Reshaping a minibinder against a RelE/ParE family toxin

The target is a bacterial toxin of the RelE/ParE family, from a type II toxin-antitoxin system. The site considered here spans helices, strands and the loops between them. Every structure and binding outcome below is a computed prediction, not a measurement.

Target sequence: MVYKVEFSIEAANYIKKMDNSTRTTLLKWINKNLINCEDPRIHGKSLTGNKKGIWRYRVGNYRVLCDIQDEILTILVLEVGHRNKIYK

Starting binder, 67 residues: MDEKLEKLFKEAVEELKERGRLPIESFDDYIVLFIPPDDNGKDYGLYIIKDDGFKKYFSKSKAEVER

Backbone model:
């Protein structure tokens, strides 16, 4: 069983506005670690203290917030932001 | 490539209309991303990320997508 990745409109627009080098690094990380993964939680940290809810991933100076939806095997990227803005 | 990407774009539009979410697709050495228009933009775009590039492959107007 593997997961697919989807983006919220907010996250996609943030990615569109990133500089080329940073955006490529972020999307390559997502491709390596999240797209078609079997365990989306292995590299992340739960913000709700349980396996359901919102998960955060660290990619350099950026943070990726995801809703992991096990019933449809989907990782929904809710938000992308710099560590100083989204979580210090 | 063109026919495959056109199909992906059409599927992404339907996914967005139905679920309010945007797919990302990964291939051998590139990633495909569907991006809606921002505040100043008029077009939905399909973008390809390969190595150190980020290119809009093609786009459709907001009117065409939302018809």
């Amino acid at each position: 069983m593997v997961y697919k990745v989807e983006f919220s409109i907010e996250a996609a627009n943030y990615i569109k506005k990133m500089d080329n080098s940073t955006r490529t690094t972020l999307l390559k990380w997502i491709n390596k670690n999240l797209i078609n993964c079997e365990d989306p939680r292995i590299h992340g940290k739960s913000l709700t203290g349980n396996k359901k809810g919102i998960w955060r991933y660290r990619v350099g100076n950026y943070r990726v917030l995801c809703d992991i939806q096990d019933e449809i095997l989907t990782i929904l990227v809710l938000e992308v932001g710099h560590r100083n803005k989204i979580y210090k | 490539m063109d026919e495959k990407l056109e199909k992906l774009f059409k599927e992404a539009v339907e996914e967005l209309k139905e679920r309010g979410r945007l797919p990302i697709e990964s291939f051998d050495d590139y990633i495909v991303l569907f991006i809606p228009p921002d505040d100043n933009g008029k077009d939905y775009g399909l973008y390809i990320i390969k190595d150190d590039g980020f290119k809009k492959y093609f786009s459709k107007s907001k009117a065409e997508v939302e018809r």

Each variant makes substitutions in the running best binder and is compared with it. The starting design has no reliably modelled position on the target.

Due to R21I, the interaction is predicted to weaken. A binder loop trades a positive charge for a branched hydrocarbon, but neither design is placed reliably enough for contacts to explain the result.

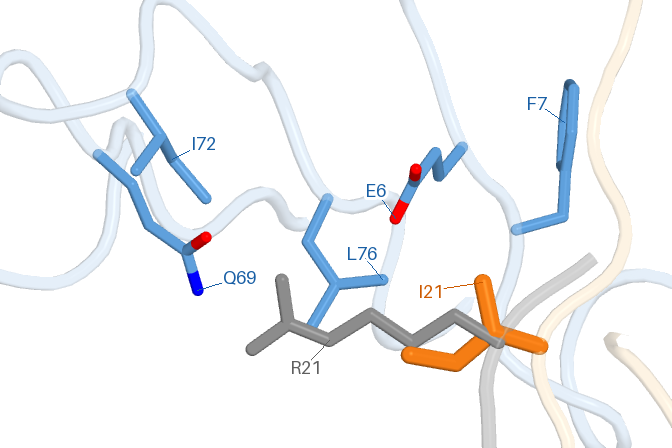
R21I near target E6, Q69 and L76, with the old side chain gray, the new one orange and target residues blue. In every panel, a dashed line is a polar contact in that particular model; the discussion ignores those that don't recur across predictions.

R19K+S26N+F54I is expected to make the design bind worse. These substitutions fall in the binder's first helix, first strand and fourth strand. The placement remains uncertain, and none can be blamed individually.

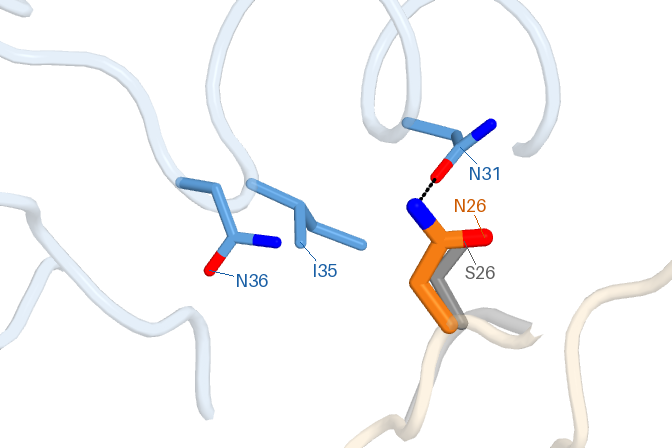
S26N with target N31, I35 and N36.

In silico, F54Y should leave affinity about the same. It adds a hydroxyl to a ring on the fourth strand, again with no dependable contacts to interpret. The starting design remains the running best.

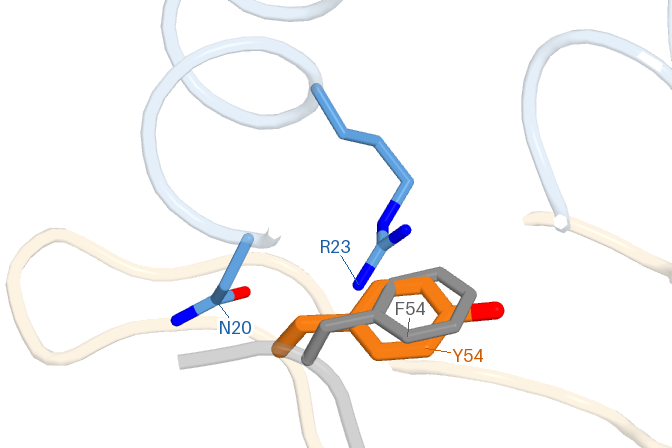
F54Y with target N20 and R23.

With I49L, the modelled interaction is reinforced. The binder now takes a definite position, with L49 on its third strand resting against target helix residues T24 and L27. Leucine is the same size as isoleucine but branches farther from the backbone, so shape probably accounts for the gain. This variant becomes the running best.

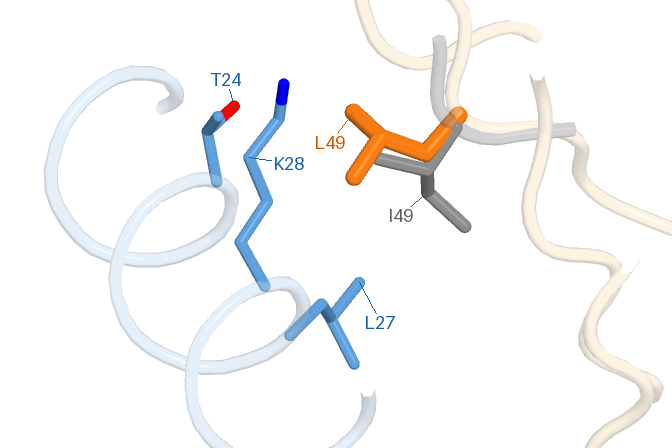
I49L with target T24, L27 and K28.

R19L leaves the design binding much as before in the prediction. On the first helix, binder R19 forms a salt bridge with target E6 but also lies near the like-charged target K4. Leucine removes both attraction and repulsion, which may cancel. Binder D38 also loses its salt bridge to target K17, and the substitution is not kept.

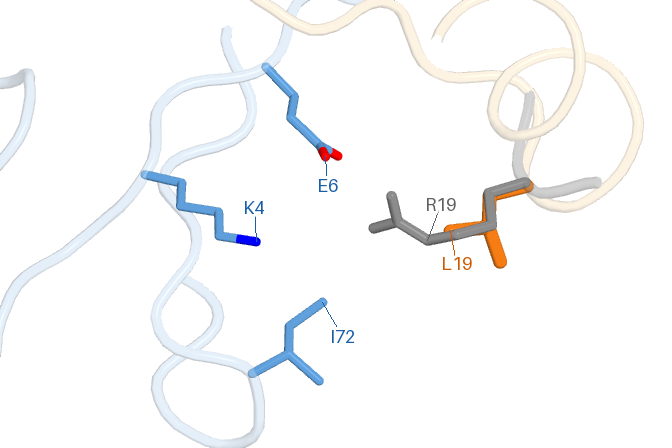
R19L with target K4, E6 and I72.

By computation, E25F+F54M should raise affinity. Binder position 25 makes no lasting contact before or after. F54 lies against target R23 and L27, whereas M54 keeps R23 and adds a backbone hydrogen bond to target N20. Binder D51 gains a salt bridge to target K28, while binder I31 and Y47 leave target L27 and K16, respectively. The new polar contacts may outweigh the lost packing, but neither substitution can take sole credit. Both are carried forward.

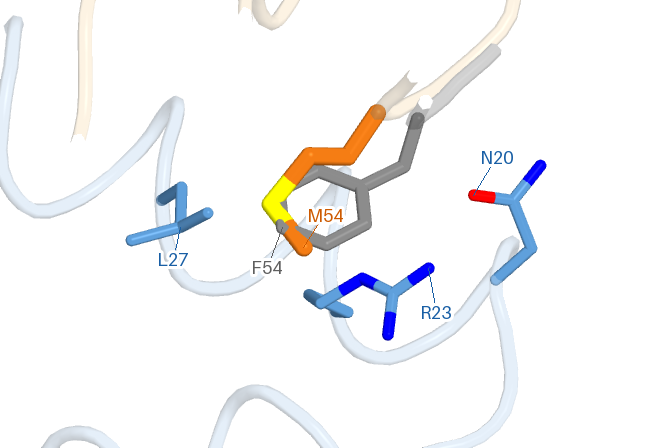
F54M with target N20, R23 and L27.

Due to S26D, the predicted interaction is severely undermined. On the first strand, serine hydrogen-bonds to target N31. Aspartate bonds to target N36 instead and still touches target I35. The lost N31 bond, or the cost of partly burying a charge, may explain the drop. Serine stays.

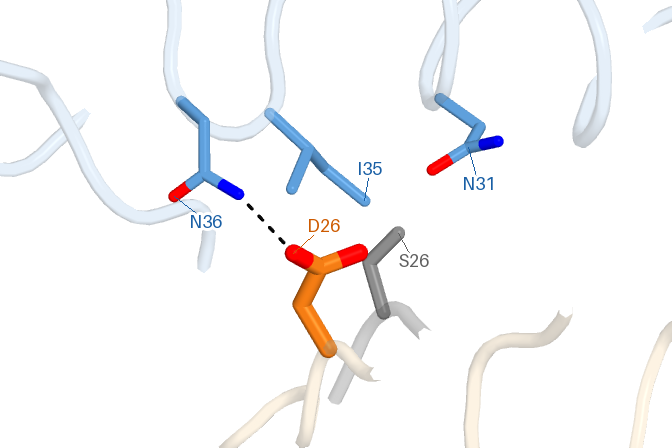
S26D with target N31, I35 and N36.

R21F+S26I+L49S is predicted to make the design bind far worse. Binder F21 lies against target E6, F7, S8 and L76, but lacks arginine's salt bridge to E6 and hydrogen bond to target Q69. Binder I26 touches target N31 without serine's hydrogen bond, and the small S49 only grazes target R23 and T24, giving up L27. Any of these losses could matter, and all three substitutions are discarded.

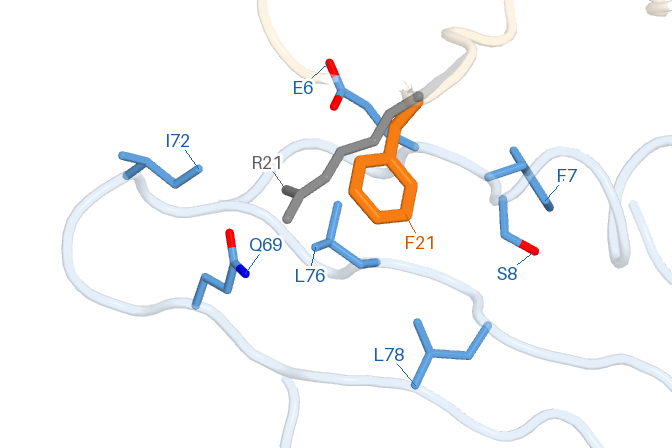
R21F with target E6, F7, Q69 and L76.

In silico, E15I should raise affinity. Glutamate on the binder's first helix sits near the equally negative target E6. Isoleucine packs against that residue instead, probably relieving repulsion. Elsewhere, binder I31 reaches target K28, and binder P36 gains packing on target A12 and a backbone hydrogen bond to target K16, while some packing on target F7, I9 and I35 is lost. E15I joins the running best.

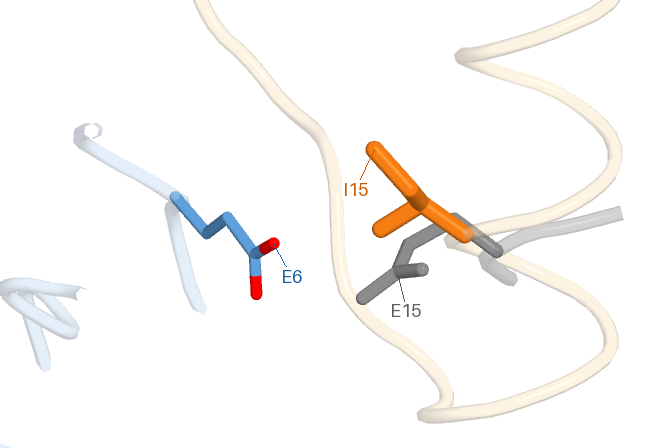
E15I with target E6.

With I24R+I31L+I35R, the computed interaction is greatly weakened, and the binder no longer has a reliable position. In the running best, binder I24 pairs its backbone with target V5 and nestles against target V5, F7 and I35. Binder I31 meets target K28 and N31, and the binder's own I35 meets target K16. Arginines plausibly suit neither the hydrophobic patch nor the lysine's charge, though the three effects cannot be separated. The isoleucines stay.

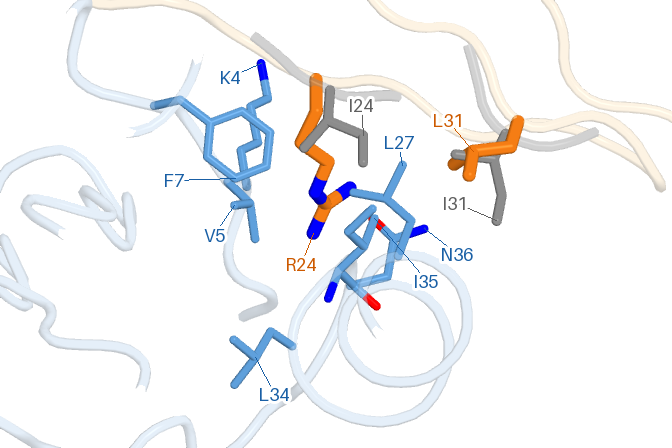
I24R and I31L overlaid on the earlier design's pose, with target V5, F7, L27 and I35.

I15E+M54F is expected to make the design bind worse. Both substitutions restore starting residues. Binder E15 again sits near the negative target E6, and binder I24 loses its backbone bond to target V5. Binder F54 regains packing on target R23 and L27, where methionine only brushes R23, but this and other recovered packing apparently do not compensate. The running best stands.

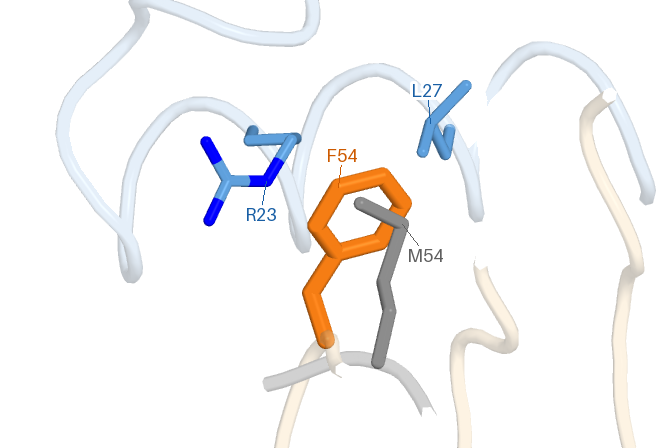
M54F with target R23 and L27.

In the model, L22F should raise affinity. Both residues, on the first strand, pair their backbone with target F7 and rest against target I9 and A12. The unchanged contacts do not explain the gain, although the larger ring may cover this nonpolar surface more fully. F22 is kept.

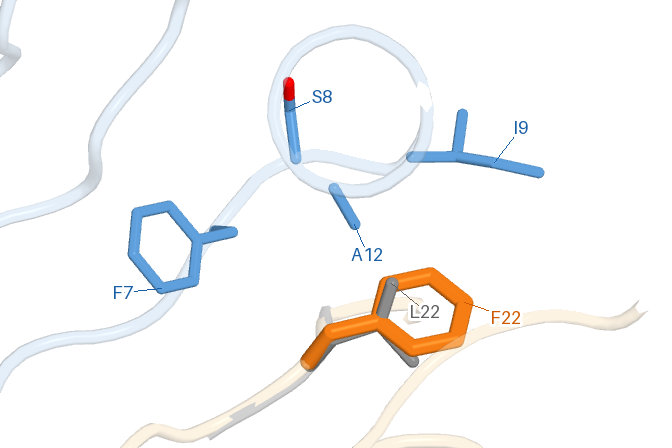
L22F with target F7, S8, I9 and A12.

Due to D38M+G41P, the interaction is predicted to weaken sharply. Binder loop position 38 touches target K16 either way, and position 41 has no persistent contact, so the contacts offer little explanation. Proline may forbid a loop shape that glycine allows. The pair is dropped.

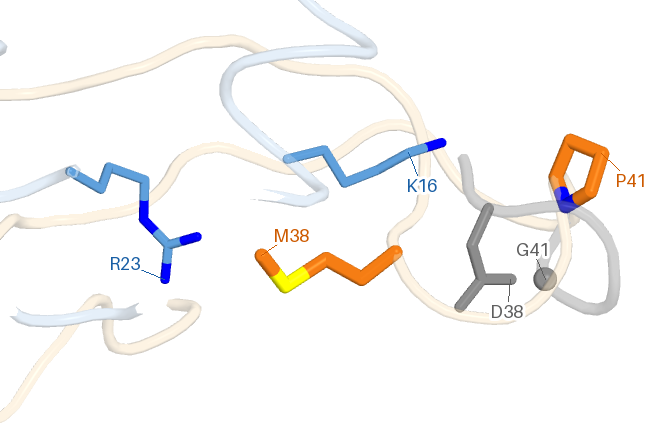
D38M and G41P with target K16 and R23, the old binder overlaid on the new pose.

P37S+D38M+G53K is predicted to make the design bind better. Binder M38 now lies along both target K16 and R23, whose long carbon stems can accommodate methionine. Binder S37 only skims K16, and K53 makes no stable contact where glycine grazes target N20 and R23. Backbone hydrogen bonds from binder positions 36, 37 and 52 disappear, but binder I31, L33 and I35 gain packing on target L27, F7 and A12, respectively. All three substitutions are carried forward. D38M thus appears in both a loss and a gain, which casts suspicion on G41P without proving that methionine helps.

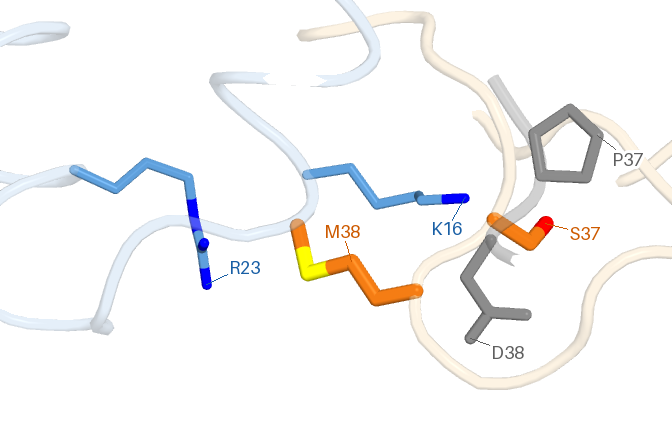
D38M and P37S with target K16 and R23, the old binder overlaid on the new pose.

In silico, P23N+F25W+P36R should lower affinity greatly, and the binder's placement becomes uncertain. The original residues touch the target only lightly: P23 at target V5 and E6, F25 at target I35, and P36 along the target helix from I9 to K16. The prolines may hold the binder's strands in shape, or arginine may be repelled by K16. None of these substitutions is kept.

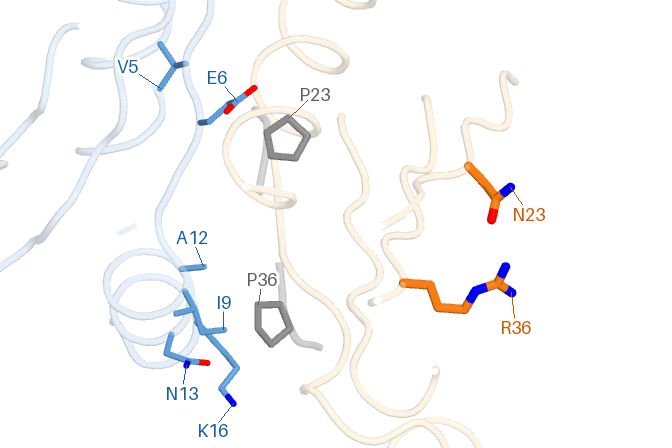
P36R and P23N overlaid on the earlier design's pose, with target V5, E6, I9, A12, N13 and K16.

With Y57V, the modelled interaction is essentially undisturbed. Neither side chain on the fourth strand holds a contact with the target, which probably explains the tolerance, although binder I31 loses its packing on target K28. Tyrosine stays.

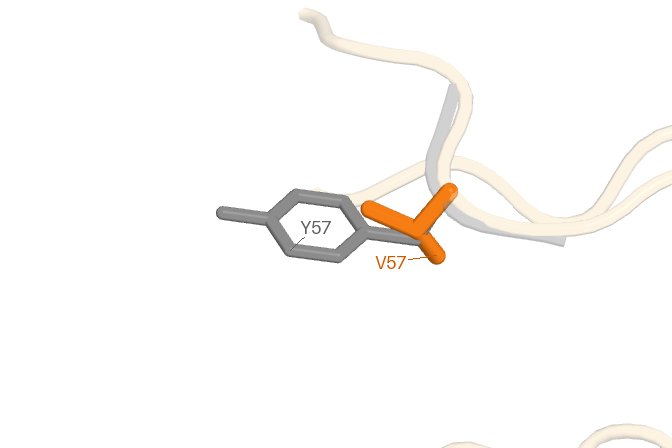
Y57V, with no target residue close enough to draw.

The overall best design carries E15I+L22F+E25F+P37S+D38M+I49L+G53K+F54M. It has a confidently modelled interface and is predicted to bind far better than the start.

Final sequence: MDEKLEKLFKEAVEILKERGRFPIFSFDDYIVLFIPSMDNGKDYGLYILKDDKMKKYFSKSKAEVER

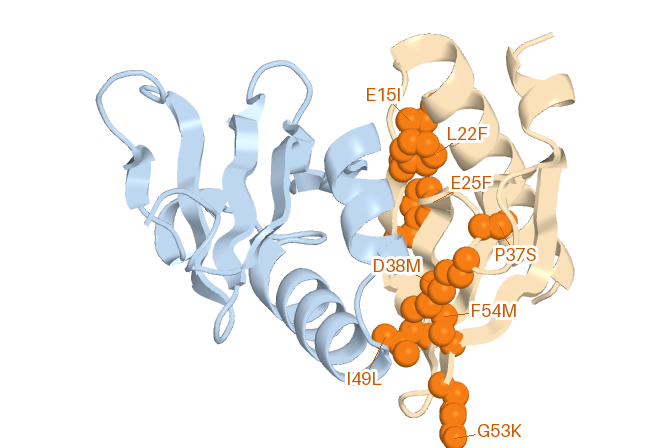
The final complex, with the target pale blue, the binder pale orange and side chains that differ from the start as orange spheres.

Against this target, the predictions favor a binder strand that pairs with the backbone of target V5 and F7, with an aromatic residue at binder position 22 over target I9 and A12 and a branched hydrophobic one at position 24. They also favor nonpolar side chains along the target's helices: binder I31, L33, I35 and M38, and especially leucine at position 49 against target T24 and L27.

Polar contacts surround this packing. Binder R19 and R21 form salt bridges with target E6, though R19 appears replaceable, and nearby binder position 15 does better with isoleucine than with an acid. A small, neutral serine at binder position 26 hydrogen-bonds to target N31, and binder D52 pairs with target K28. The predictions disfavor negative charge at binder positions 15 and 26. Less certainly, since the evidence comes from combined substitutions, they argue against arginine at 24 or 35, a small polar residue at 49, proline at 41, and replacing the prolines at 23 and 36.